# Fitting an antibody Fv to a GYD domain protein

The target was a small GYD domain-containing protein. Its site was mostly helical, combining charged side chains with a nonpolar patch rich in alanine, leucine and methionine.

Target sequence: MTTYIMLANWTDKGVHAVKDSPRRLDAAKKALKDMDGEFKSFFLTMGQYDIVAVYEAPDDAVAARFNLQLGMMGNIRTRTLKAFPEAAYREIINSLG

Starting Fv: VH: EVKLVESGGDLVKPGGSLKLSCAASGFTFSDYYMSWVRQTPDKRLEWVATIIPGSDLSYYPDSVKGRFTISRDNAKNTLYLQMSSLKSEDTAMYYCARGTKDDPGLILYWGQGTTVTVSS VL: DIELTQSPSSLTVTAGEKVTMSCKSSQSEEEIAYGGNDATWYQQKPGQPPKLLIYWTSVRHSGVPDRFTGSGSGRDFTLTISSVQAEDLAVYYCQNAFLGLITFGAGTKLELK

The two are predicted to dock like this:
């Protein structure tokens, strides 16, 4: 399982129907679960991004497919970071010798 | 003013190939979803290809997948549709279509079209 | 595969009459929850390309007269022309999209007596 951080903004379409956002989120959670992934955290945010979420997926290809499907619905625009949780981060640092 | 001008439509035999062009002006071409939509002789509209802004990745319905390729040259503001293995069912008026920056499912502007006829 | 069923296939009316036409989607409740659902309407006059009328179900495109009204939700969408004018002679197409896959209805042809 690999961890990803999703940074998202509403498109004009997404804001127009923003009251549907919780239902869209619930459907996105189900879609990711069907791909053997899982949302870990979700935040409505103020500032540069409207939404920050943390999710896991089996590999980068599954994460890419999920991100593309979300974008193709036209409600959000995402930028995604591949993330190393603290334990993995410590292993990477230890490997530097 | 948004302007889309298609060209390259022709009469071709089944199994043949043809490349359509669409000259675009009046907007920042590379920022937008661009599509091809065709209108068959019975007046039905059928989407045939979309190219995604930025990445220029493309996607297609099953009816043309593997036979048609959408592409664009952002330096020339030109959209292309390369068609191969043409069938009589591909006979249609082909429209160049400009979408939005964010919504692949919305078409804001249509060109005038170019006619492709596939017959023996 | 999504299908859009437009009805009626044609209408003949007198100028000034109110016209209503329907567009019904075959999408499941699950597809609608995931992708949302809304209708886009295009007008195609004889010898012309289609032109956008209505998007996001009810938003008129710039320059579209107030007599055109879009409505609906779920799988059922309606285009209404409150008082038909001579220039409204056209075929009207509905369209939706799911995961970027665009589907058009077969159209409703509007004719004047």

All structures and statements about binding here came from computation, not experiment. Antibody residues carry HC or LC for the heavy or light chain, and unprefixed residues belong to the target. Numbering is sequential along each chain. Each trial was compared with the parent, the best design up to that point.

## CDR-L1 and the surrounding loops

Trial 1 made LC Glu30Arg/Gly35Lys/Val59Leu. The glutamate had formed a salt bridge with Lys30, close to the like-charged Asp34, while the glycine grazed Met73 and Asn75 and the valine grazed His16. The variant ranked far worse. It could not be placed reliably on the target, perhaps partly because a positive charge had replaced the partner of Lys30.

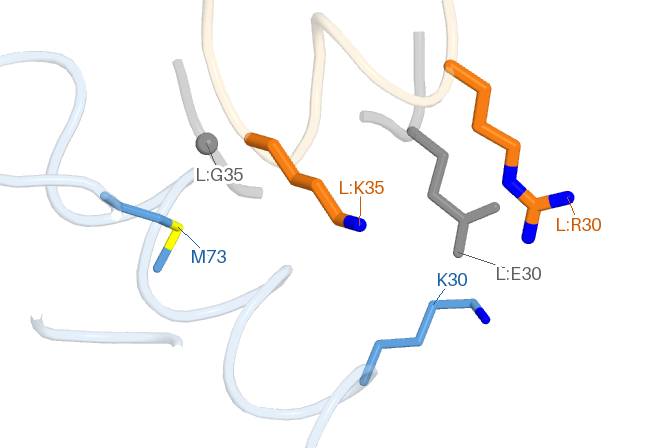
LC Glu30Arg/Gly35Lys overlaid on the parent's pose, with old side chains gray, new ones orange, and target Lys30 and Met73 blue. Here and below, any dashes link polar atoms that lie close in one sampled model; some don't hold up in repeat predictions, and the text doesn't count them.

Trial 2 combined HC Tyr59Arg with LC Tyr34Ile/Gly35Leu. HC Tyr59 had rested on Met72, and LC Tyr34, next to the glycine, had covered Ala27, Ala28, Ala31 and Met73. Predicted affinity decreased sharply, and no dependable binding mode emerged. Isoleucine may have been too small for that patch, though the other mutations could equally have been responsible.

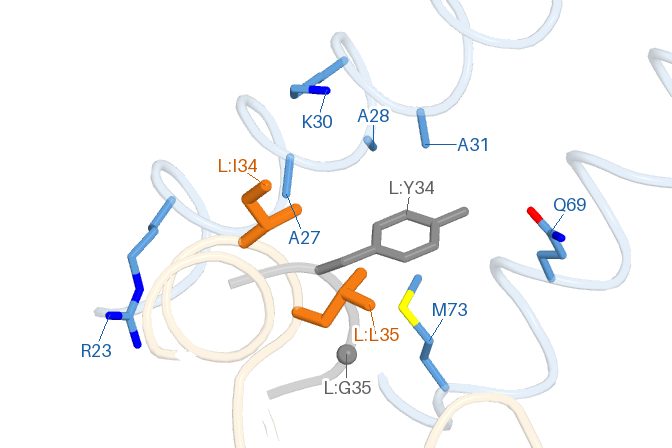
LC Tyr34Ile/Gly35Leu overlaid on the parent's pose near Ala27, Ala28, Ala31 and Met73.

In trial 3, HC Tyr59Asp/Asp103Ile and LC Glu30Leu replaced a Met72 contact and the salt-bridge partners of Lys13 and Lys30, respectively. This design ranked far below the parent. Its position was uncertain, but aliphatic side chains could not have paired with either lysine's charge.

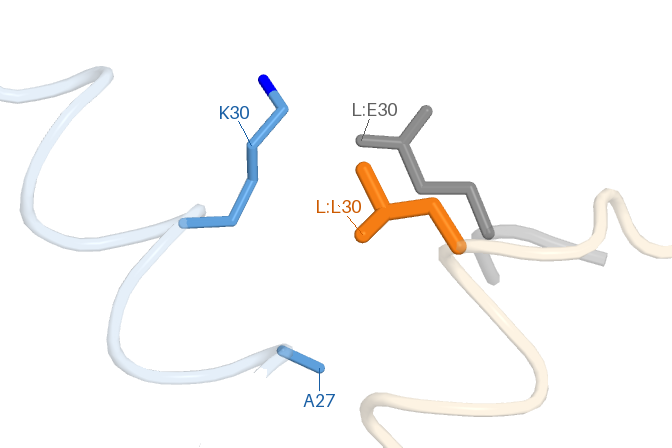
LC Glu30Leu beside Ala27 and Lys30.

Trial 4 joined HC Tyr59Phe to LC Glu30Asp/Trp56Arg, altering the Met72 and Lys30 contacts and a tryptophan that lay against Asp12, Lys13 and His16. Predicted affinity fell steeply, leaving no trustworthy pose. The first two mutations were conservative, so arginine next to Lys13 seemed the likeliest cause.

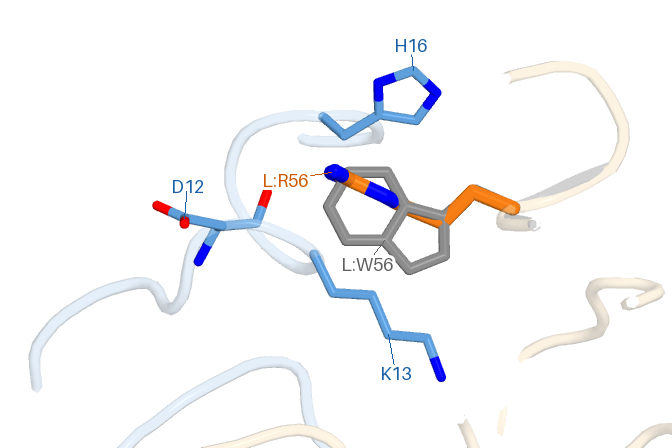
LC Trp56Arg overlaid on the parent's pose near Asp12, Lys13 and His16.

Trial 5 made HC Ser55Arg/Leu108Asp and LC Tyr34Trp. Neither HC residue had touched the target steadily, whereas the tyrosine sat on the alanines and Met73. The variant ranked better and became the parent. Tryptophan kept those contacts and reached Leu70, and HC Leu57 met Leu68. The larger ring plausibly covered the nonpolar patch more fully, although the HC mutations, still out of contact, may have helped indirectly.

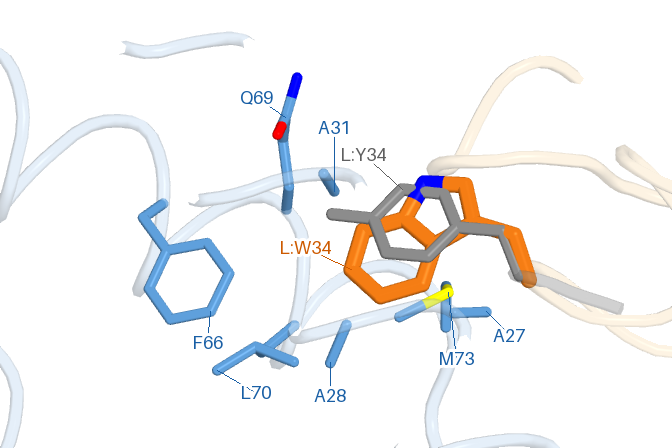
LC Tyr34Trp among Ala27, Ala28, Ala31, Leu70 and Met73.

## Around the target's Arg23 and Arg77

Trial 6 paired HC Asp102Trp with LC Ala33Arg. The aspartate had touched Thr11 and formed a salt bridge with Arg77, and the alanine had leaned on Arg23. Predicted affinity decreased. Tryptophan lay against Thr11 and Arg77 without the charge pairing, while the new arginine sat against Arg23. Either electrostatic change could have accounted for the loss.

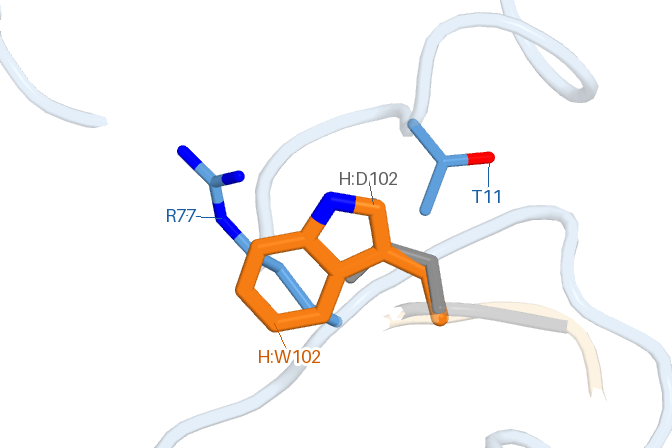
HC Asp102Trp beside Thr11 and Arg77.

Trial 7 introduced HC Ile52Leu and LC Ala33Tyr/Ser58Asp. Of the old residues, only the alanine, on Arg23, had made steady contact. This design ranked better, and all three mutations were carried forward. The tyrosine spread across Asp20, Arg23 and Arg24 and hydrogen-bonded to Arg23, while LC Asp58 hydrogen-bonded to His16. HC Leu52 stayed off the target. Elsewhere, LC Trp34 added Phe66 and Gln69, LC Glu30 no longer sat near Asp34, and HC Leu57 left Leu68. Broader packing and new polar contacts may both have contributed.

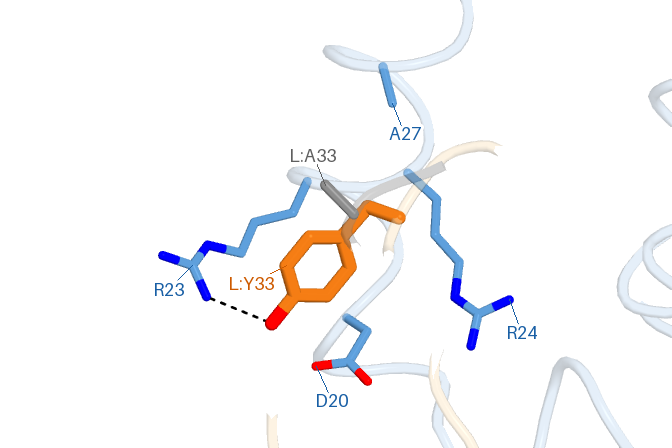
LC Ala33Tyr with Asp20, Arg23, Arg24 and Ala27.

In trial 8, HC Asp102Tyr and LC Tyr33Gln changed the partner of Arg77 and the ring over Arg23. Predicted affinity decreased greatly. HC Tyr102 touched Thr11 and Arg77, with a hydrogen bond in place of the salt bridge, and the glutamine only brushed its helix. LC Phe98 gained Met73, but LC Trp34 lost Phe66. As in trial 6, a neutral ring may have been a poor substitute for a carboxylate.

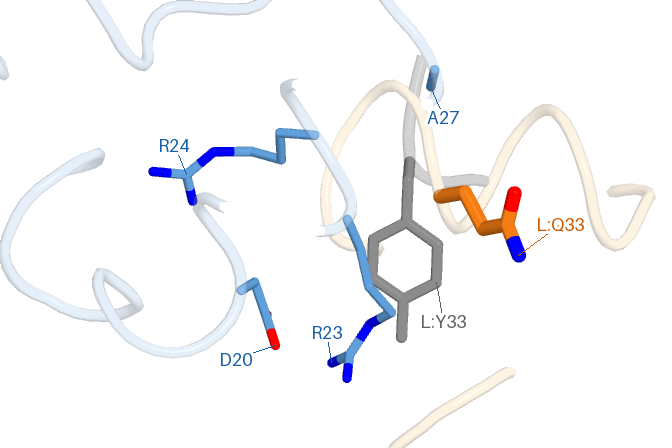
LC Tyr33Gln facing Asp20, Arg23 and Arg24.

Trial 9 made HC Lys101Glu and LC Tyr33Ala/Asn37His. The lysine's backbone had hydrogen-bonded to Arg77, and the asparagine to Asp20 and Arg24, which the tyrosine also touched. The variant ranked worse. HC Glu101 made no steady contact, alanine reached only Arg23, and histidine bonded only to Asp20. LC Trp34 also lost Phe66 and Gln69, suggesting a generally looser fit of CDR-L1.

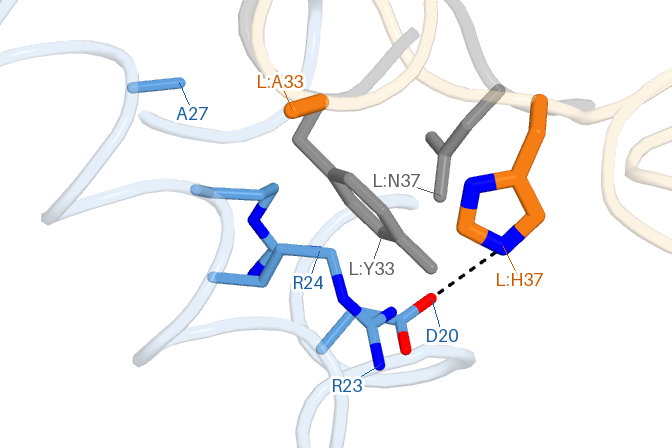
LC Tyr33Ala/Asn37His near Asp20, Arg23 and Arg24.

## The methionine patch and its edges

Trial 10 tested LC Tyr33Ala/Trp34Phe/Gly100Ala. The two rings had covered the Arg23 region and the nonpolar patch, and the glycine had just reached Met72. It ranked far worse. LC Ala33 kept only Arg23 and phenylalanine missed Phe66, although LC Ala100 settled against Met72 and LC Phe98 against Met73. Shrinking two adjacent aromatics probably outweighed those additions.

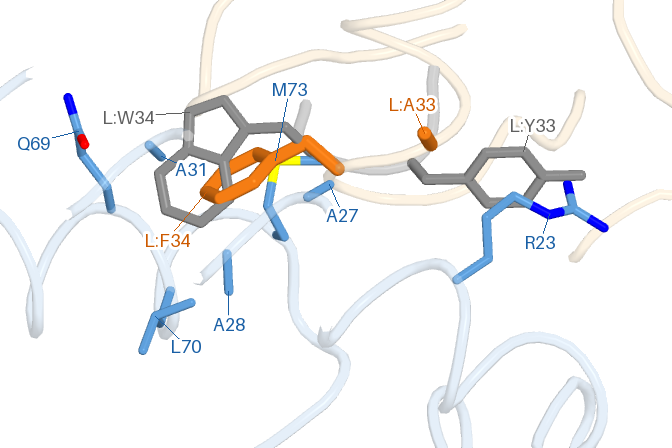
LC Tyr33Ala/Trp34Phe with Arg23, Ala27, Leu70 and Met73.

Trial 11 combined HC Tyr59Trp, at the Met72 contact, with LC Tyr33Gln, over Asp20, Arg23 and Arg24. Predicted affinity was essentially unchanged, and the parent was retained. Tryptophan stayed on Met72, while glutamine kept only Arg23. HC Leu57 gained Leu68 and LC Phe98 gained Met73, as LC Trp34 lost Phe66 and Gln69. Either the gains offset the losses, or LC Tyr33 mattered less than its contacts implied.

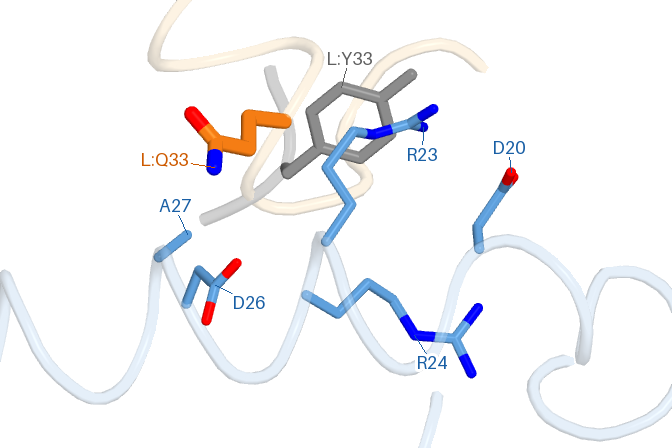
LC Tyr33Gln beside Asp20, Arg23, Arg24 and Asp26.

Trial 12 made LC Glu30Tyr/Tyr33Asn/Asp38Gly. In this parent the glutamate lay against Lys30, the tyrosine covered the Arg23 region, and the aspartate formed a salt bridge with Lys13. The design ranked much worse. LC Tyr30 touched Ala27 and Lys30, but asparagine held only Arg23, glycine had no steady contact, and LC Leu99 left Met73. The missing salt bridge was a plausible part of the cost.

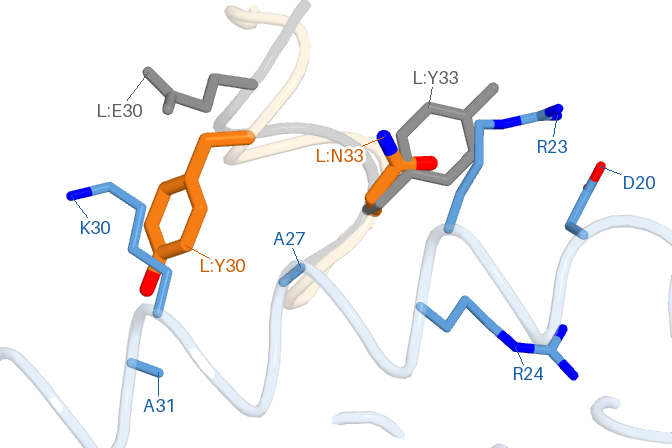
LC Glu30Tyr/Tyr33Asn along Arg23, Ala27 and Lys30.

## The helical face from Lys13 to Ala31

In trial 13, LC Gly35Ala/Trp56Phe replaced the glycine skimming Met73 and the tryptophan on Asp12, Lys13 and His16. Predicted affinity dropped sharply. Phenylalanine kept the same neighbours, and backbone hydrogen bonds appeared from it to His16 and from the alanine to Asn75. However, LC Tyr33 lost Asp20, Arg24 and its hydrogen bond to Arg23. Contacts at the mutated positions did not explain the drop, so a shift in CDR-L1 was one possibility.

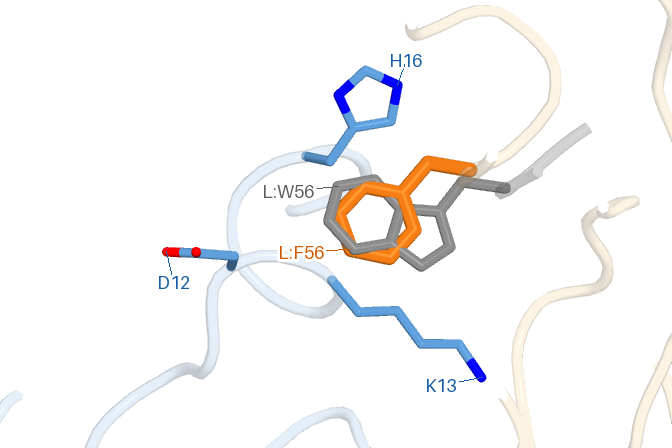
LC Trp56Phe against Asp12, Lys13 and His16.

Trial 14 introduced LC Glu30Leu/Tyr33Ile/Trp34Phe, at the contacts with Lys30, the Arg23 region and the nonpolar patch. It ranked far worse and had no reliable placement. This more uniformly nonpolar loop may have lacked the shape and polar groups the helix required.

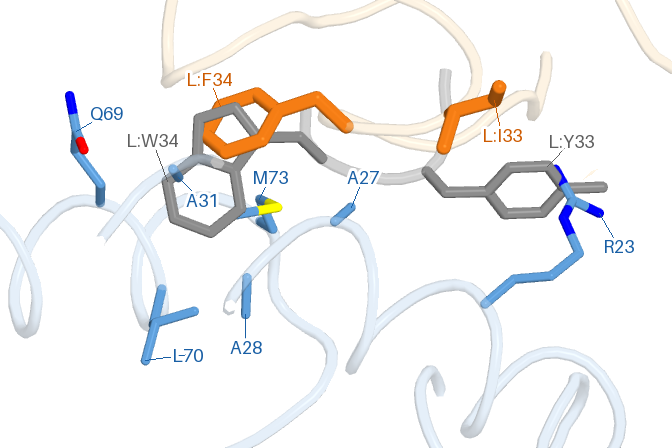
LC Tyr33Ile/Trp34Phe near Arg23, Ala27, Ala31 and Met73.

Trial 15 made HC Lys101Arg/Asp103Asn and LC Asn37Val. These positions had supplied, in order, a backbone hydrogen bond to Arg77, a salt bridge to Lys13, and hydrogen bonds to Asp20 and Arg24. A large decrease in predicted affinity followed. The complex was too uncertain to read, but removing a charge and a hydrogen-bonding amide together was a likely burden.

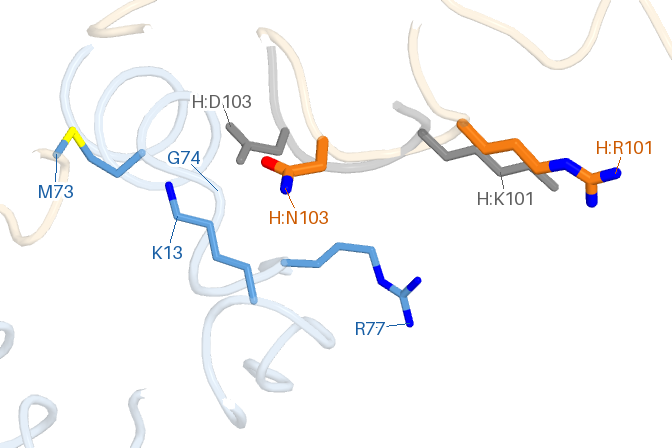
HC Lys101Arg/Asp103Asn with Lys13, Met73, Gly74 and Arg77.

Trial 16 joined HC Leu57Ile to LC Glu31Leu/Asn37His. Only the asparagine, bonded to Asp20 and Arg24, had engaged the target consistently. The variant ranked worse. Histidine rested on Asp20 without either hydrogen bond, and the other two positions remained out of contact. Together with trials 9 and 15, this suggested that the small amide suited this polar spot, though it was never changed alone.

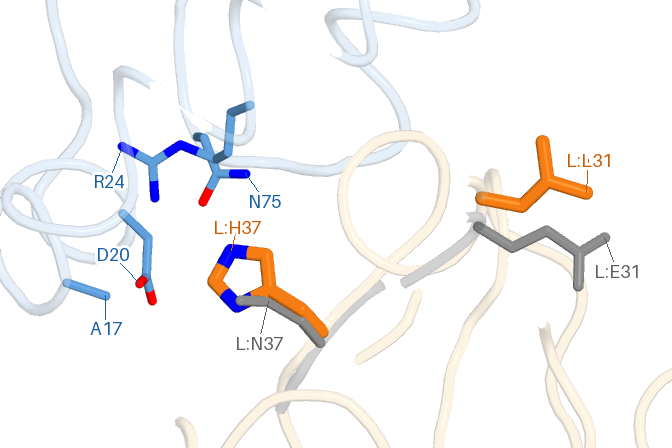
LC Glu31Leu/Asn37His near Ala17, Asp20, Arg24 and Asn75.

Trial 17 paired HC Asp108Tyr with LC Asp58Tyr. The first aspartate had no steady partner on the target, and the second hydrogen-bonded to His16. Predicted affinity decreased steeply. Neither tyrosine made a lasting contact, and LC Tyr33 lost its hydrogen bond to Arg23. The lost bonds may have mattered, as may the removal of negative charge facing a largely basic site.

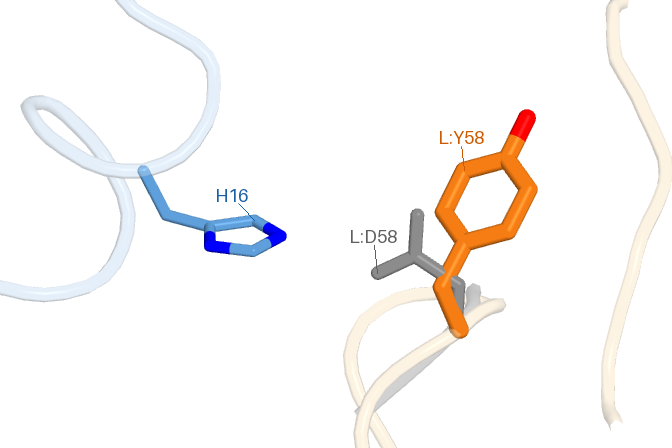
LC Asp58Tyr beside His16.

## The heavy chain at Met72

Trial 18 made HC Phe29Val/Tyr59Leu. The phenylalanine had made no steady contact, and the tyrosine had rested on Met72. This variant ranked better and replaced the parent. Valine stayed off the target and leucine kept Met72, while HC Tyr33 gained Met72 and HC Leu57 regained Leu68. The smaller side chains may have let CDR-H1 and CDR-H2 settle closer, but their separate effects were unknown.

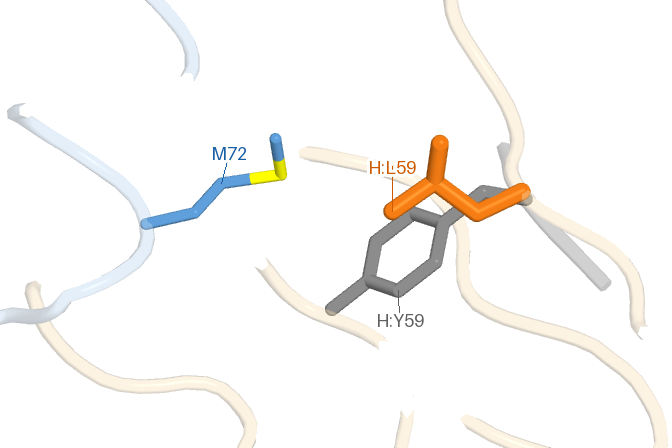
HC Tyr59Leu against Met72.

## The interface as a whole

The trial 18 design was the best overall and ranked far better than the start. It carried HC Phe29Val/Ile52Leu/Ser55Arg/Tyr59Leu/Leu108Asp and LC Ala33Tyr/Tyr34Trp/Ser58Asp.

Final Fv: VH: EVKLVESGGDLVKPGGSLKLSCAASGFTVSDYYMSWVRQTPDKRLEWVATILPGRDLSLYPDSVKGRFTISRDNAKNTLYLQMSSLKSEDTAMYYCARGTKDDPGLIDYWGQGTTVTVSS VL: DIELTQSPSSLTVTAGEKVTMSCKSSQSEEEIYWGGNDATWYQQKPGQPPKLLIYWTDVRHSGVPDRFTGSGSGRDFTLTISSVQAEDLAVYYCQNAFLGLITFGAGTKLELK

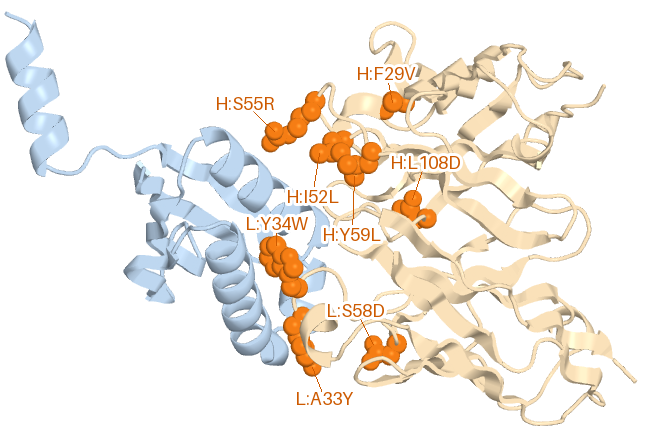
The final complex, with the target pale blue, the binder pale orange, and side chains that differ from the start as orange spheres.

Because every trial changed several residues, the preferences at single positions remained inferences. On the nonpolar patch, the predictions favored a large aromatic, LC Trp34, spanning the alanines, Phe66, Leu70 and Met73. Beside it they favored hydrophobic packing on Met72 and Leu68, supplied by HC Tyr33, HC Leu57, HC Leu59 and HC Pro104.

Around that patch they favored acidic partners: HC Asp102 for Arg77, HC Asp103 and LC Asp38 for Lys13, and LC Asp58 for His16. The best design also kept LC Trp56 across Asp12, Lys13 and His16, a small amide at LC Asn37 beside Asp20, and LC Tyr33 along Arg23, although glutamine was tolerated there in one combination.

The changes to avoid, by these predictions, were neutralizing those aspartates, shrinking either LC tryptophan, adding a side chain at LC Gly35, and placing positive charge against the target's lysines and arginines.